Mutating a nanobody against a DUF2383 domain-containing protein

The target was a DUF2383 domain-containing protein from Hyphomicrobium.

Target sequence: MSVDTSGDYLSRVERAYQGEVYGEALYRGIAEALDDPERAEKWRVLAELEVVIKARMRDLVAKLGGDTAESEVFRQKGVNNVQKYVSLHWTDFMALYSKELVPVIARYGELEQLCAPEDAKTLRFLTEHEVVTKAFCDLELAGQPDISIAPTVALIAAMRAA

Starting nanobody, numbered sequentially along the chain: QVQLVESGGGLAQAGGSLRLSCAASGRTADEFFDAWFRQPPGKEREFVAAGFWSSGRTYYADSVKGRFTISRDNAKNTVYLQMNSLKPEDTAVYYCAAIVYDSSSNYKFSVYWGQGTQVTVSS

Structure prediction before any mutation:
């Protein structure tokens, strides 16, 4: 069963799309709330990643006949969660977010296994955007701020060129 | 245990070419991302080029796009930076970096840096 014909695939793609609506709002809010200008700029870059992947997910939802409306509920959840993270010391924030991304990466990997071949490129980008976000957190934790955002910048460029 | 050694730097004339190499020892199949950075005299280290090998994609800073090419030879465990149409502004110490992870434990990412190789471009 390499292709899901039950509609579960579409509902999971739609949920992933709304996850990007959530992520964009969250990351923009984090960037606005942080005092450190270099860290704030990194979160603006991460927010840009969310915007770029959101556009690709919107196209996929449309192709599958799904609802492309951006959910105000998900956007507001993103806004509401900013303080959960910015209230933490930076290293606690990086550690927490890195840990929370592990099950998300796994879930998107499963979604790749369900997809038709023509959807695989977009869903690989979906997984990769979470992987580079986790890499950002881990490299910040490892005292490597000079390279922490580089995979994110590279992935944005790849998605825009494709 | 990954060790990176850059080579191939030196002097070049404007308009010339150089090829930098970044040889890795202890490299594993978990390699995620290779990059070149450079530090111009009196400036902060800046991004030059990267390869995102899980997808096979490459990326470049705007200042080098169309002139520089990153590539990888898996048989030699070596990453290259081909630098064409060199400009005096390309003068810098060039560093390679590798980002690796261990998916078997917790997706922990680590970075390894080379020691740097000097590139000097005269007008």
């Amino acid at each position: 069963m390499s292709v899901d014909t039950s509609g579960d695939y579409l509902s999971r793609v739609e949920r992933a799309y709304q996850g990007e609506v959530y992520g964009e709002a969250l990351y923009r809010g984090i960037a606005e709330a942080l005092d450190d200008p270099e860290r704030a700029e990194k979160w603006r870059v991460l927010a840009e990643l969310e915007v770029v992947i959101k556009a690709r997910m919107r196209d996929l939802v449309a192709k599958l006949g799904g609802d492309t409306a951006e959910s105000e509920v998900f956007r507001q959840k993103g806004v509401n969660n900013v303080q959960k993270y910015v209230s933490l010391h930076w290293t606690d924030f990086m550690a927490l977010y890195s840990k929370e991304l592990v099950p998300v990466i796994a879930r998107y990997g499963e979604l790749e296994q369900l997809c038709a071949p023509e959807d695989a490129k977009t869903l690989r980008f979906l997984t990769e955007h979470e992987v580079v976000t986790k890499a950002f957190c881990d490299l910040e934790l490892a005292g490597q701020p000079d390279i922490s955002i580089a995979p994110t910048v590279a992935l944005i460029a790849a998605m825009r060129a494709a | 245990q990954v060790q990176l050694v850059e080579s191939g730097g030196g002097l070049a004339q404007a308009g010339g070419s150089l090829r930098l190499s970044c040889a890795a020892s202890g490299r594993t199949a978990d390699e995620f991302f290779d990059a070149w950075f450079r530090q111009p005299p009196g400036k902060e280290r800046e991004f030059v080029a990267a390869g995102f090998w899980s997808s096979g994609r490459t990326y470049y800073a705007d200042s080098v796009k169309g002139r520089f090419t990153i590539s990888r030879d898996n048989a030699k465990n070596t990453v290259y930076l081909q630098m064409n149409s060199l400009k005096p502004e390309d003068t810098a110490v060039y560093y390679c970096a590798a980002i690796v992870y261990d998916s078997s434990s917790n997706y922990k990412f680590s970075v390894y840096w080379g020691q740097g190789t000097q590139v000097t471009v005269s007008s």

All structures and binding outcomes described here were computer predictions, not measurements.

The first trial combined I99N and V111T in the binder's CDR3, and predicted affinity fell sharply. Ile99 had rested against the target's Leu139, Ile147 and Pro151, and Val111 against its Leu139, Gln144 and Ile147. The variant could not be placed reliably. Polar groups probably suited this largely hydrophobic patch poorly, though neither mutation was tested alone. The starting nanobody remained the working design.

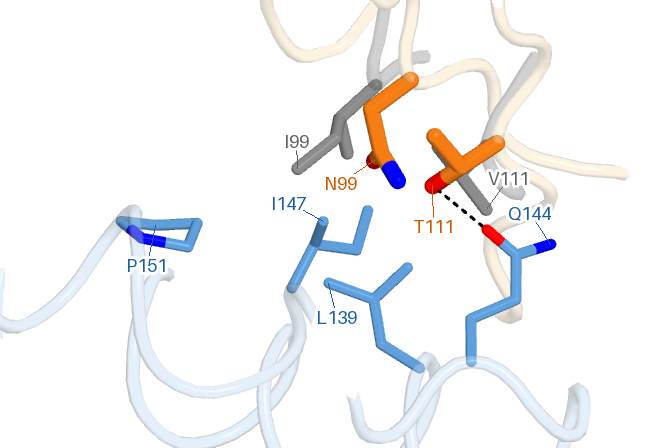
I99N and V111T near target Leu139, Gln144, Ile147 and Pro151, with old side chains gray, new ones orange and target residues blue. Each close-up shows one of several predicted models, with close polar atoms joined by dashes; the text counts only contacts that most of the models share.

Trial 2 made F109L in CDR3, leaving the nanobody far less likely to bind, by the model. Phe109 had lain across the target's helical residues Val131, Lys134, Ala135 and Asp138, with a backbone hydrogen bond to Asp138. Leucine gave no dependable pose and was discarded. It is also hydrophobic, so the ring's breadth and shape probably mattered.

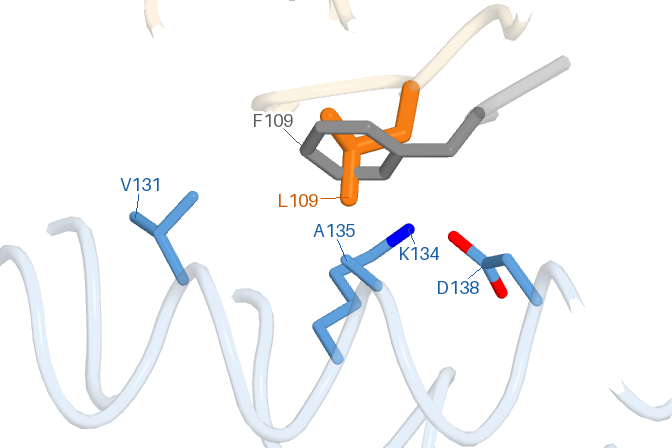
F109L beside target Val131, Lys134, Ala135 and Asp138.

Trial 3 paired Y59I in CDR2 with Y101L in CDR3 and came out ahead in the prediction. Tyr59 had touched the target's Ala154 and Ala158, whereas Ile59 touched only Ala154. Position 101 made no lasting contact either way, but the binder's Phe32 gained packing against target Val132. These small shifts did not clearly explain the gain. Both mutations entered the working design.

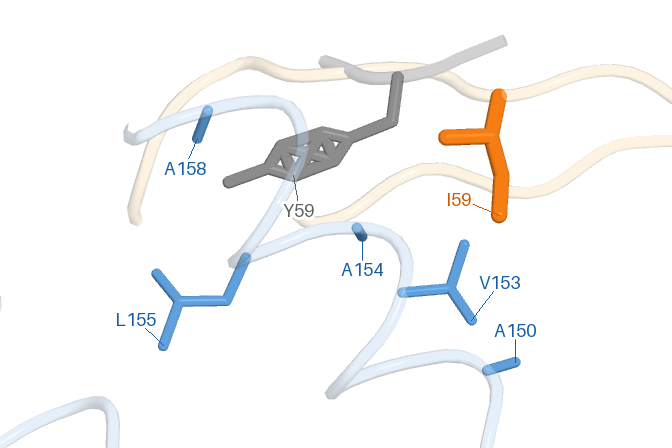
Y59I near target Ala154 and Ala158.

In trial 4, F33I in CDR1 lowered predicted affinity greatly and was dropped. Phe33 had covered the target's Ala150, Pro151 and Ala154, and the isoleucine variant had no convincing pose. Such small residues offer a shallow surface, which a flat ring may cover better than a branched chain.

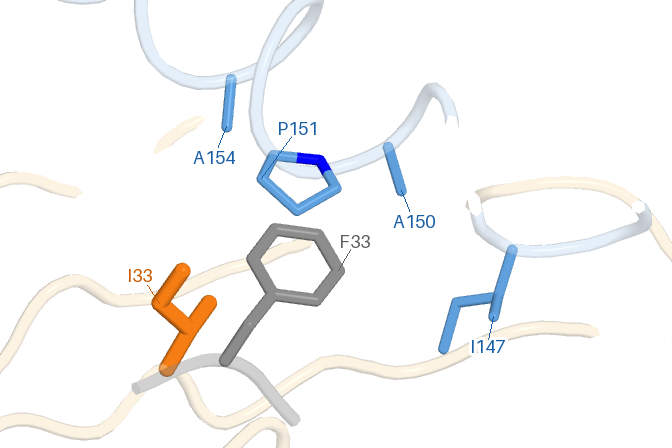
F33I beside target Ala150, Pro151 and Ala154.

Trial 5 introduced S54R and S55T in CDR2, and predicted affinity rose. Ser54 had hydrogen-bonded to the target's Glu128, and Arg54 formed a salt bridge there, despite lying near the target's positively charged Arg124. Ser55 had grazed target Ala158, while Thr55 also brushed Leu155. The charge pairing was a plausible, though unisolated, source of the gain. Both mutations were kept.

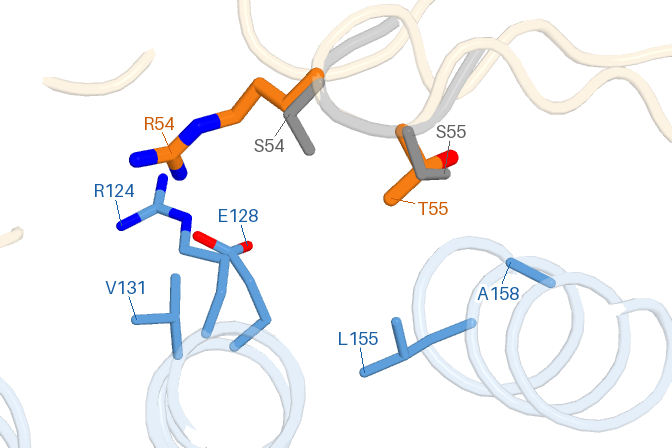
S54R and S55T near target Arg124, Glu128, Leu155 and Ala158.

Trial 6, with R57S in CDR2 and I99L in CDR3, came out behind in the prediction. Arg57 had packed against the target's Ala157 and Ala158, but serine reached only Ala158. Leu99 kept isoleucine's partners. Elsewhere, the binder's Phe32 lost target Pro151, and its Phe109 stopped packing against target Asp138. Either mutation might have loosened the fit, and neither was retained.

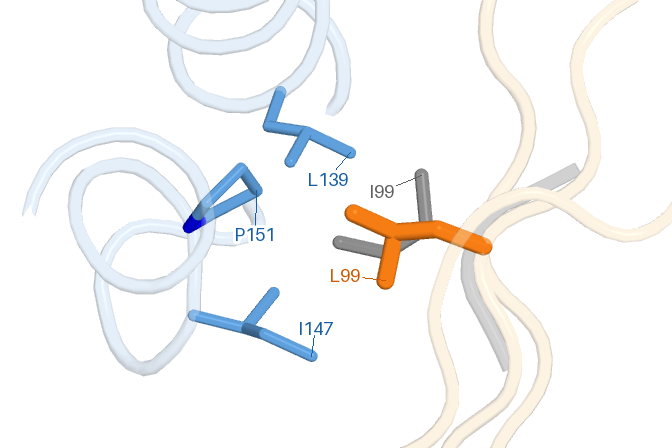
I99L beside target Leu139, Ile147 and Pro151.

Trial 7 brought N106G and V111A into CDR3, making binding more likely, by the model. Asn106 had only skimmed the target's Lys134, and glycine made no steady contact. Ala111 gave up valine's packing but formed a backbone hydrogen bond to target Gln144, while the binder's Trp113 lost its bond to that residue.

The smaller residues may have let the nanobody settle differently. Its Phe52 gained target Pro151, its Arg57 gained target Phe125, and its Thr55 hydrogen-bonded to target Glu128 as the Arg54 salt bridge there disappeared. The pair joined the working design.

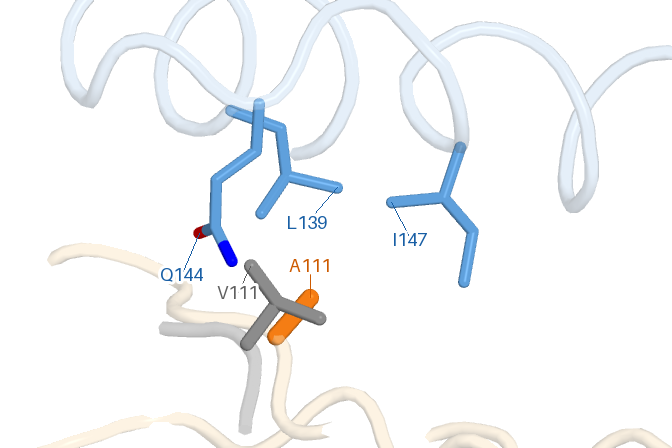
V111A near target Leu139, Gln144 and Ile147.

In trial 8, D34S in CDR1 raised predicted affinity and was carried forward. Neither aspartate nor serine touched the target consistently, so the contacts offered no explanation. Removing the charge may have helped indirectly, perhaps through the neighboring Phe32 and Phe33.

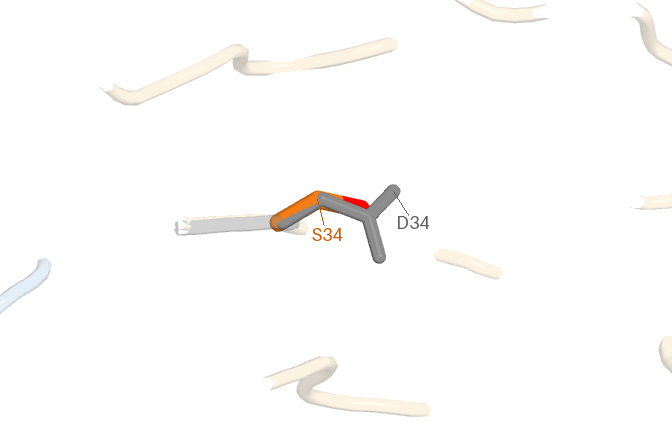
D34S, with no target residue close enough to be drawn.

Trial 9 combined I59M in CDR2 with A111N in CDR3 and finished far behind in the prediction. By then Ile59 packed against the target's Ala154 and Ala158, and Ala111 held its backbone bond to target Gln144. No reliable pose emerged. Flexible methionine or the larger, polar asparagine could have disturbed the fit, and both were set aside.

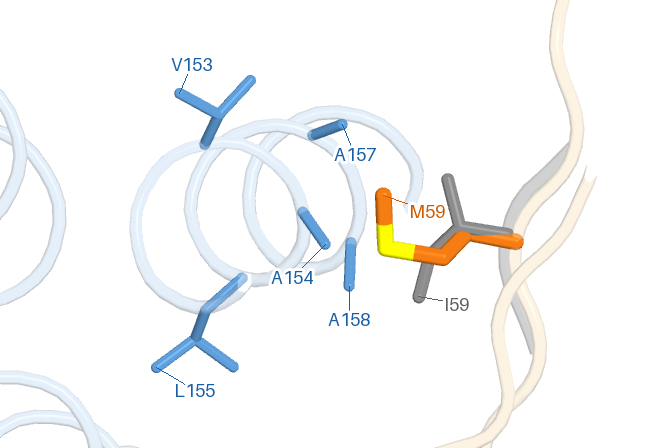
I59M laid onto the earlier design's pose, near target Ala154 and Ala158.

With F33H in CDR1 and Y107R in CDR3, trial 10 was much less likely to bind, by the model, and was rejected. The variant had no trustworthy pose. Histidine put a smaller, polar ring where Phe33 had covered the target's Ala150, Pro151 and Ala154. Arginine replaced a residue whose backbone bonded to target Lys134, possibly bringing like charges together.

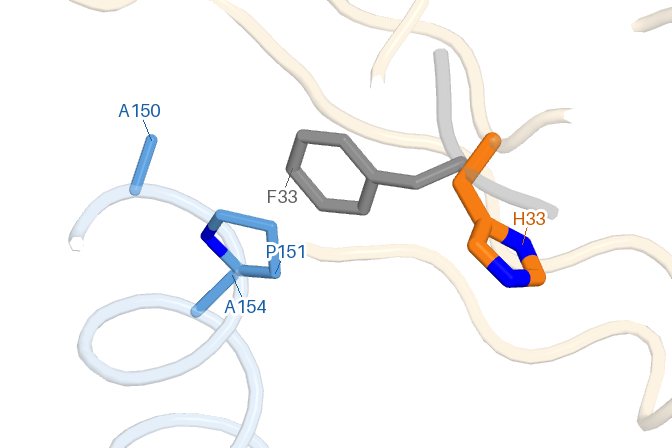
F33H laid onto the earlier design's pose, beside target Ala150, Pro151 and Ala154.

Trial 11 tested Y107W and A111V in CDR3, and predicted affinity fell steeply. Trp107 kept the backbone bond to the target's Lys134 and added packing against its Ile105 and Lys134. Val111 regained its old packing in place of the bond to target Gln144. However, the binder's Phe52 lost target Pro151, Thr55 lost its hydrogen bond to target Glu128, and Arg54 switched from target Glu112, its partner in the working design, to Glu128. Extra local bulk may have displaced CDR2. Neither mutation was kept.

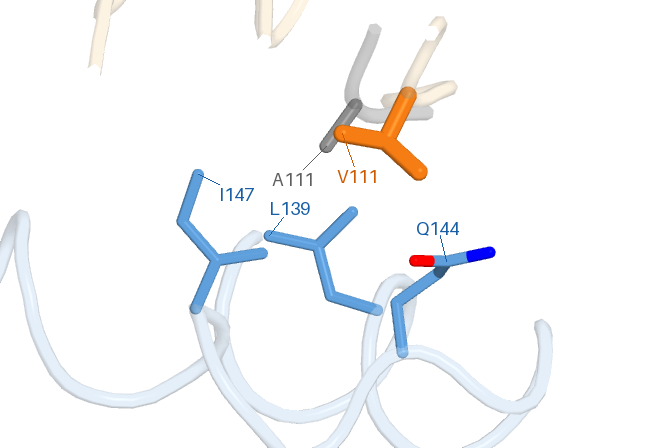
A111V near target Leu139, Gln144 and Ile147.

Trial 12 changed neighboring CDR1 residues with F32G and F33Y, and came out far behind in the prediction. Glycine removed the ring that had met the target's Val131, Val132 and Pro151, while tyrosine added a hydroxyl at the nonpolar patch around its Ala150 and Ala154. Either could explain the lack of a credible pose, and both were dropped.

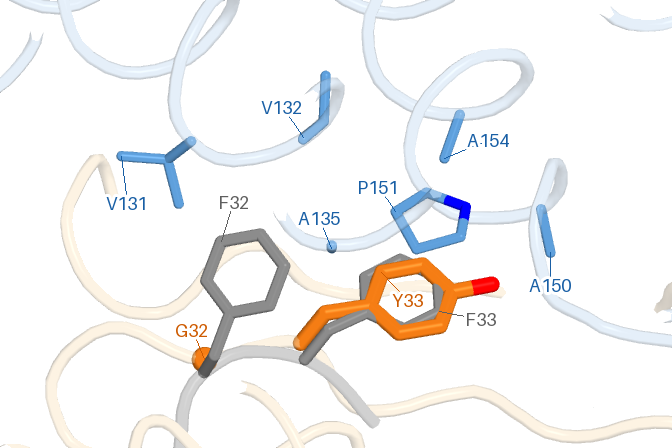
F32G and F33Y near target Val131, Val132, Ala150, Pro151 and Ala154.

In trial 13, F33L in CDR1 and I59T in CDR2 cut predicted affinity heavily. Leu33 held the target's Pro151 but lost Ala150 and Ala154, and Thr59 held its Ala154 but lost Ala158. The binder's Phe52, Arg54 and Thr55 also shed contacts. Thinner hydrophobic coverage was a likely cause, and the working design stayed unchanged.

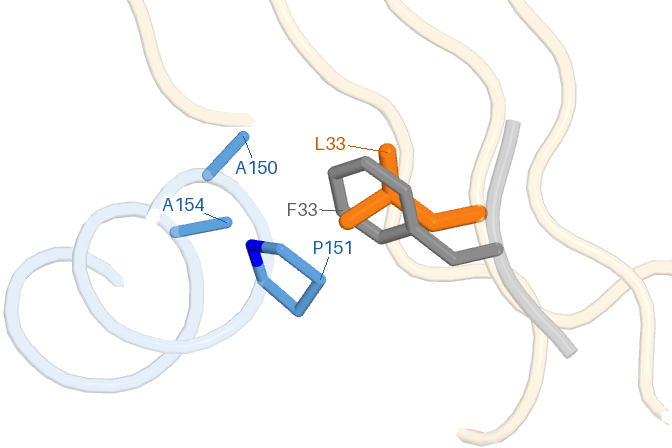
F33L beside target Ala150, Pro151 and Ala154.

Trial 14 joined F32G in CDR1 to S110D in CDR3, and binding became far less likely, by the model. Ser110 had barely reached the target's Leu139 and Gln144, whereas Asp110 hydrogen-bonded to Gln144. Gly32 lost all of phenylalanine's packing, and the binder's Thr55 and Arg57 lost contacts with target Glu128, although Arg54 gained a salt bridge there. The new polar bonds apparently could not offset these losses, and the pair was discarded.

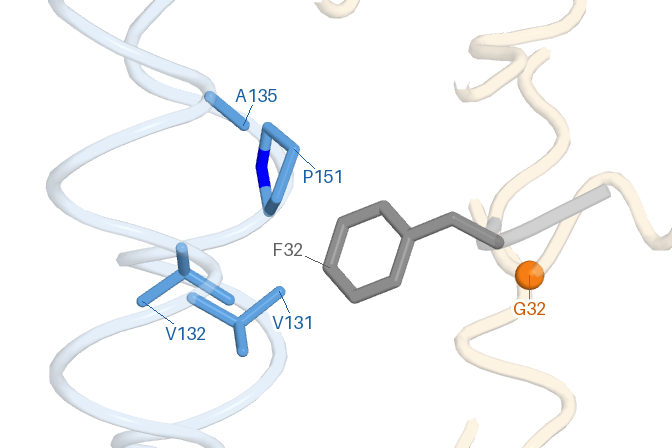
F32G near target Val131, Val132 and Pro151.

Trial 15 placed R54W and T55N in CDR2, and predicted affinity dropped markedly. Trp54 leaned on the target's Glu128 but could not replace arginine's salt bridge to Glu112. Asn55 only grazed Glu128, where threonine had packed and hydrogen-bonded. The binder's Phe52, Arg57 and Ile59 lost contacts too. This acidic region probably needed its polar partners, and neither mutation was adopted.

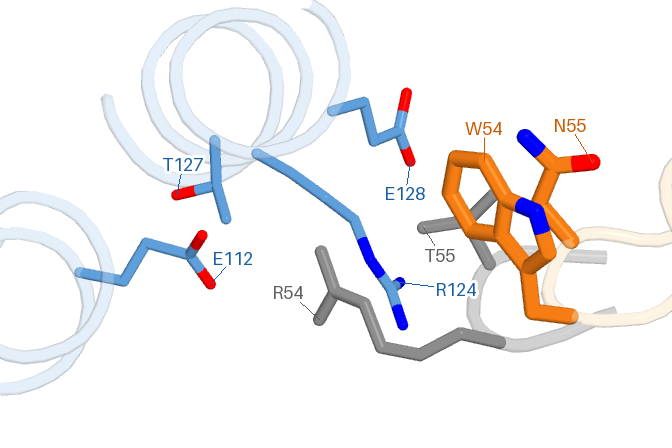
R54W and T55N near target Glu112, Arg124 and Glu128.

Trial 16, carrying I59K in CDR2 and K108N in CDR3, fell far behind in the prediction and was abandoned. Lys59 left the target's Ala154 and Ala158 for Val153, while Asn108 traded packing on target Asp138 for a hydrogen bond to Lys134. The binder's Arg54 lost target Glu112 and approached Arg124. Adding charge beside a nonpolar surface and removing it beside an acid could each have hurt.

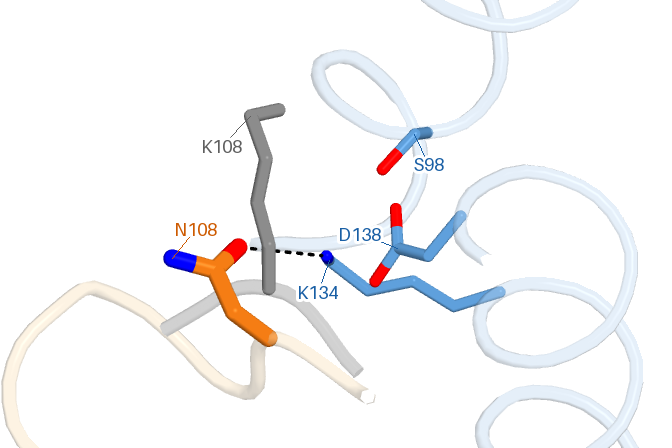
K108N near target Ser98, Lys134 and Asp138.

Trial 17 made F32Y in CDR1, and predicted affinity was essentially unchanged. Tyr32 kept the target's Val131 but lost Val132 and Pro151. The binder's framework Phe37 gained target Ile147, while Arg54 lost its salt bridge to target Glu112. Keeping an aromatic ring seemed sufficient, but the mutation offered no advantage and was not kept.

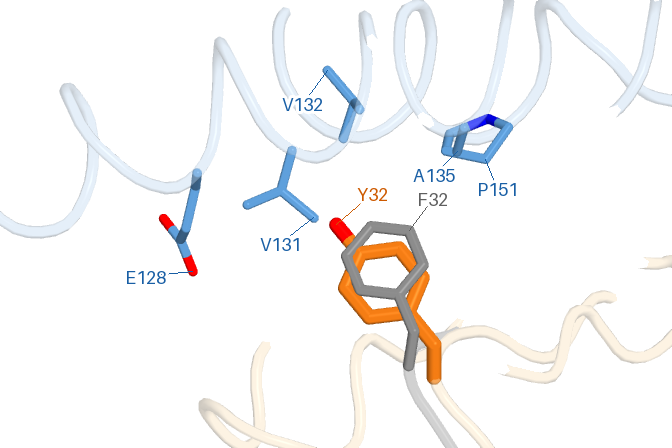
F32Y near target Val131, Val132 and Pro151.

The best design was therefore that of trial 8, carrying D34S, S54R, S55T, Y59I, Y101L, N106G and V111A. It had a confidently modelled interface and was far more likely to bind than the starting nanobody, by the model.

Final sequence: QVQLVESGGGLAQAGGSLRLSCAASGRTADEFFSAWFRQPPGKEREFVAAGFWRTGRTIYADSVKGRFTISRDNAKNTVYLQMNSLKPEDTAVYYCAAIVLDSSSGYKFSAYWGQGTQVTVSS

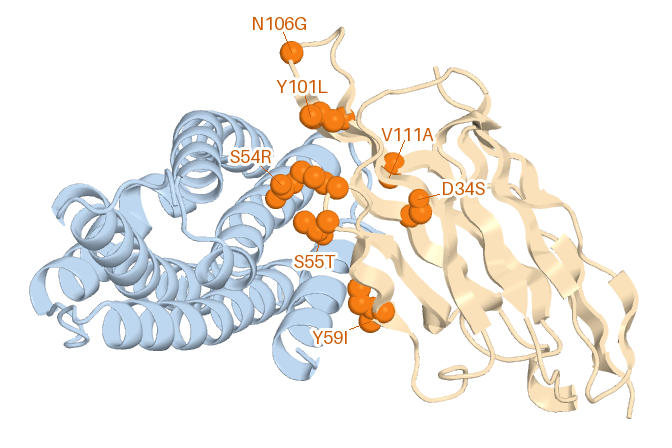
The final complex, with the target pale blue, the binder pale orange and side chains that differ from the start as orange spheres.

Overall, the predictions favored aromatic rings over the target's helices: Phe33 on Ala150, Pro151 and Ala154, Phe109 on the stretch from Val131 to Asp138, and phenylalanine or tyrosine at binder position 32 on Val131. The two phenylalanines at 33 and 109 had the firmest support, since single aliphatic replacements were very costly in the model. Binder Phe52 and Trp113 added packing but were never varied.

With less certainty, because the mutations came in pairs, the predictions favored isoleucine at binder position 99 against target Leu139, Ile147 and Pro151, isoleucine at 59 against target Ala154 and Ala158, and a small alanine at 111 beside target Gln144. The target's Glu112 and Glu128 were well served by binder Arg54, Thr55 and Arg57, and serine was preferred to aspartate at binder position 34. The predictions argued against removing the key rings, placing polar side chains on the hydrophobic patches, or adding bulk at binder positions 107 and 111 together, even where that created new contacts.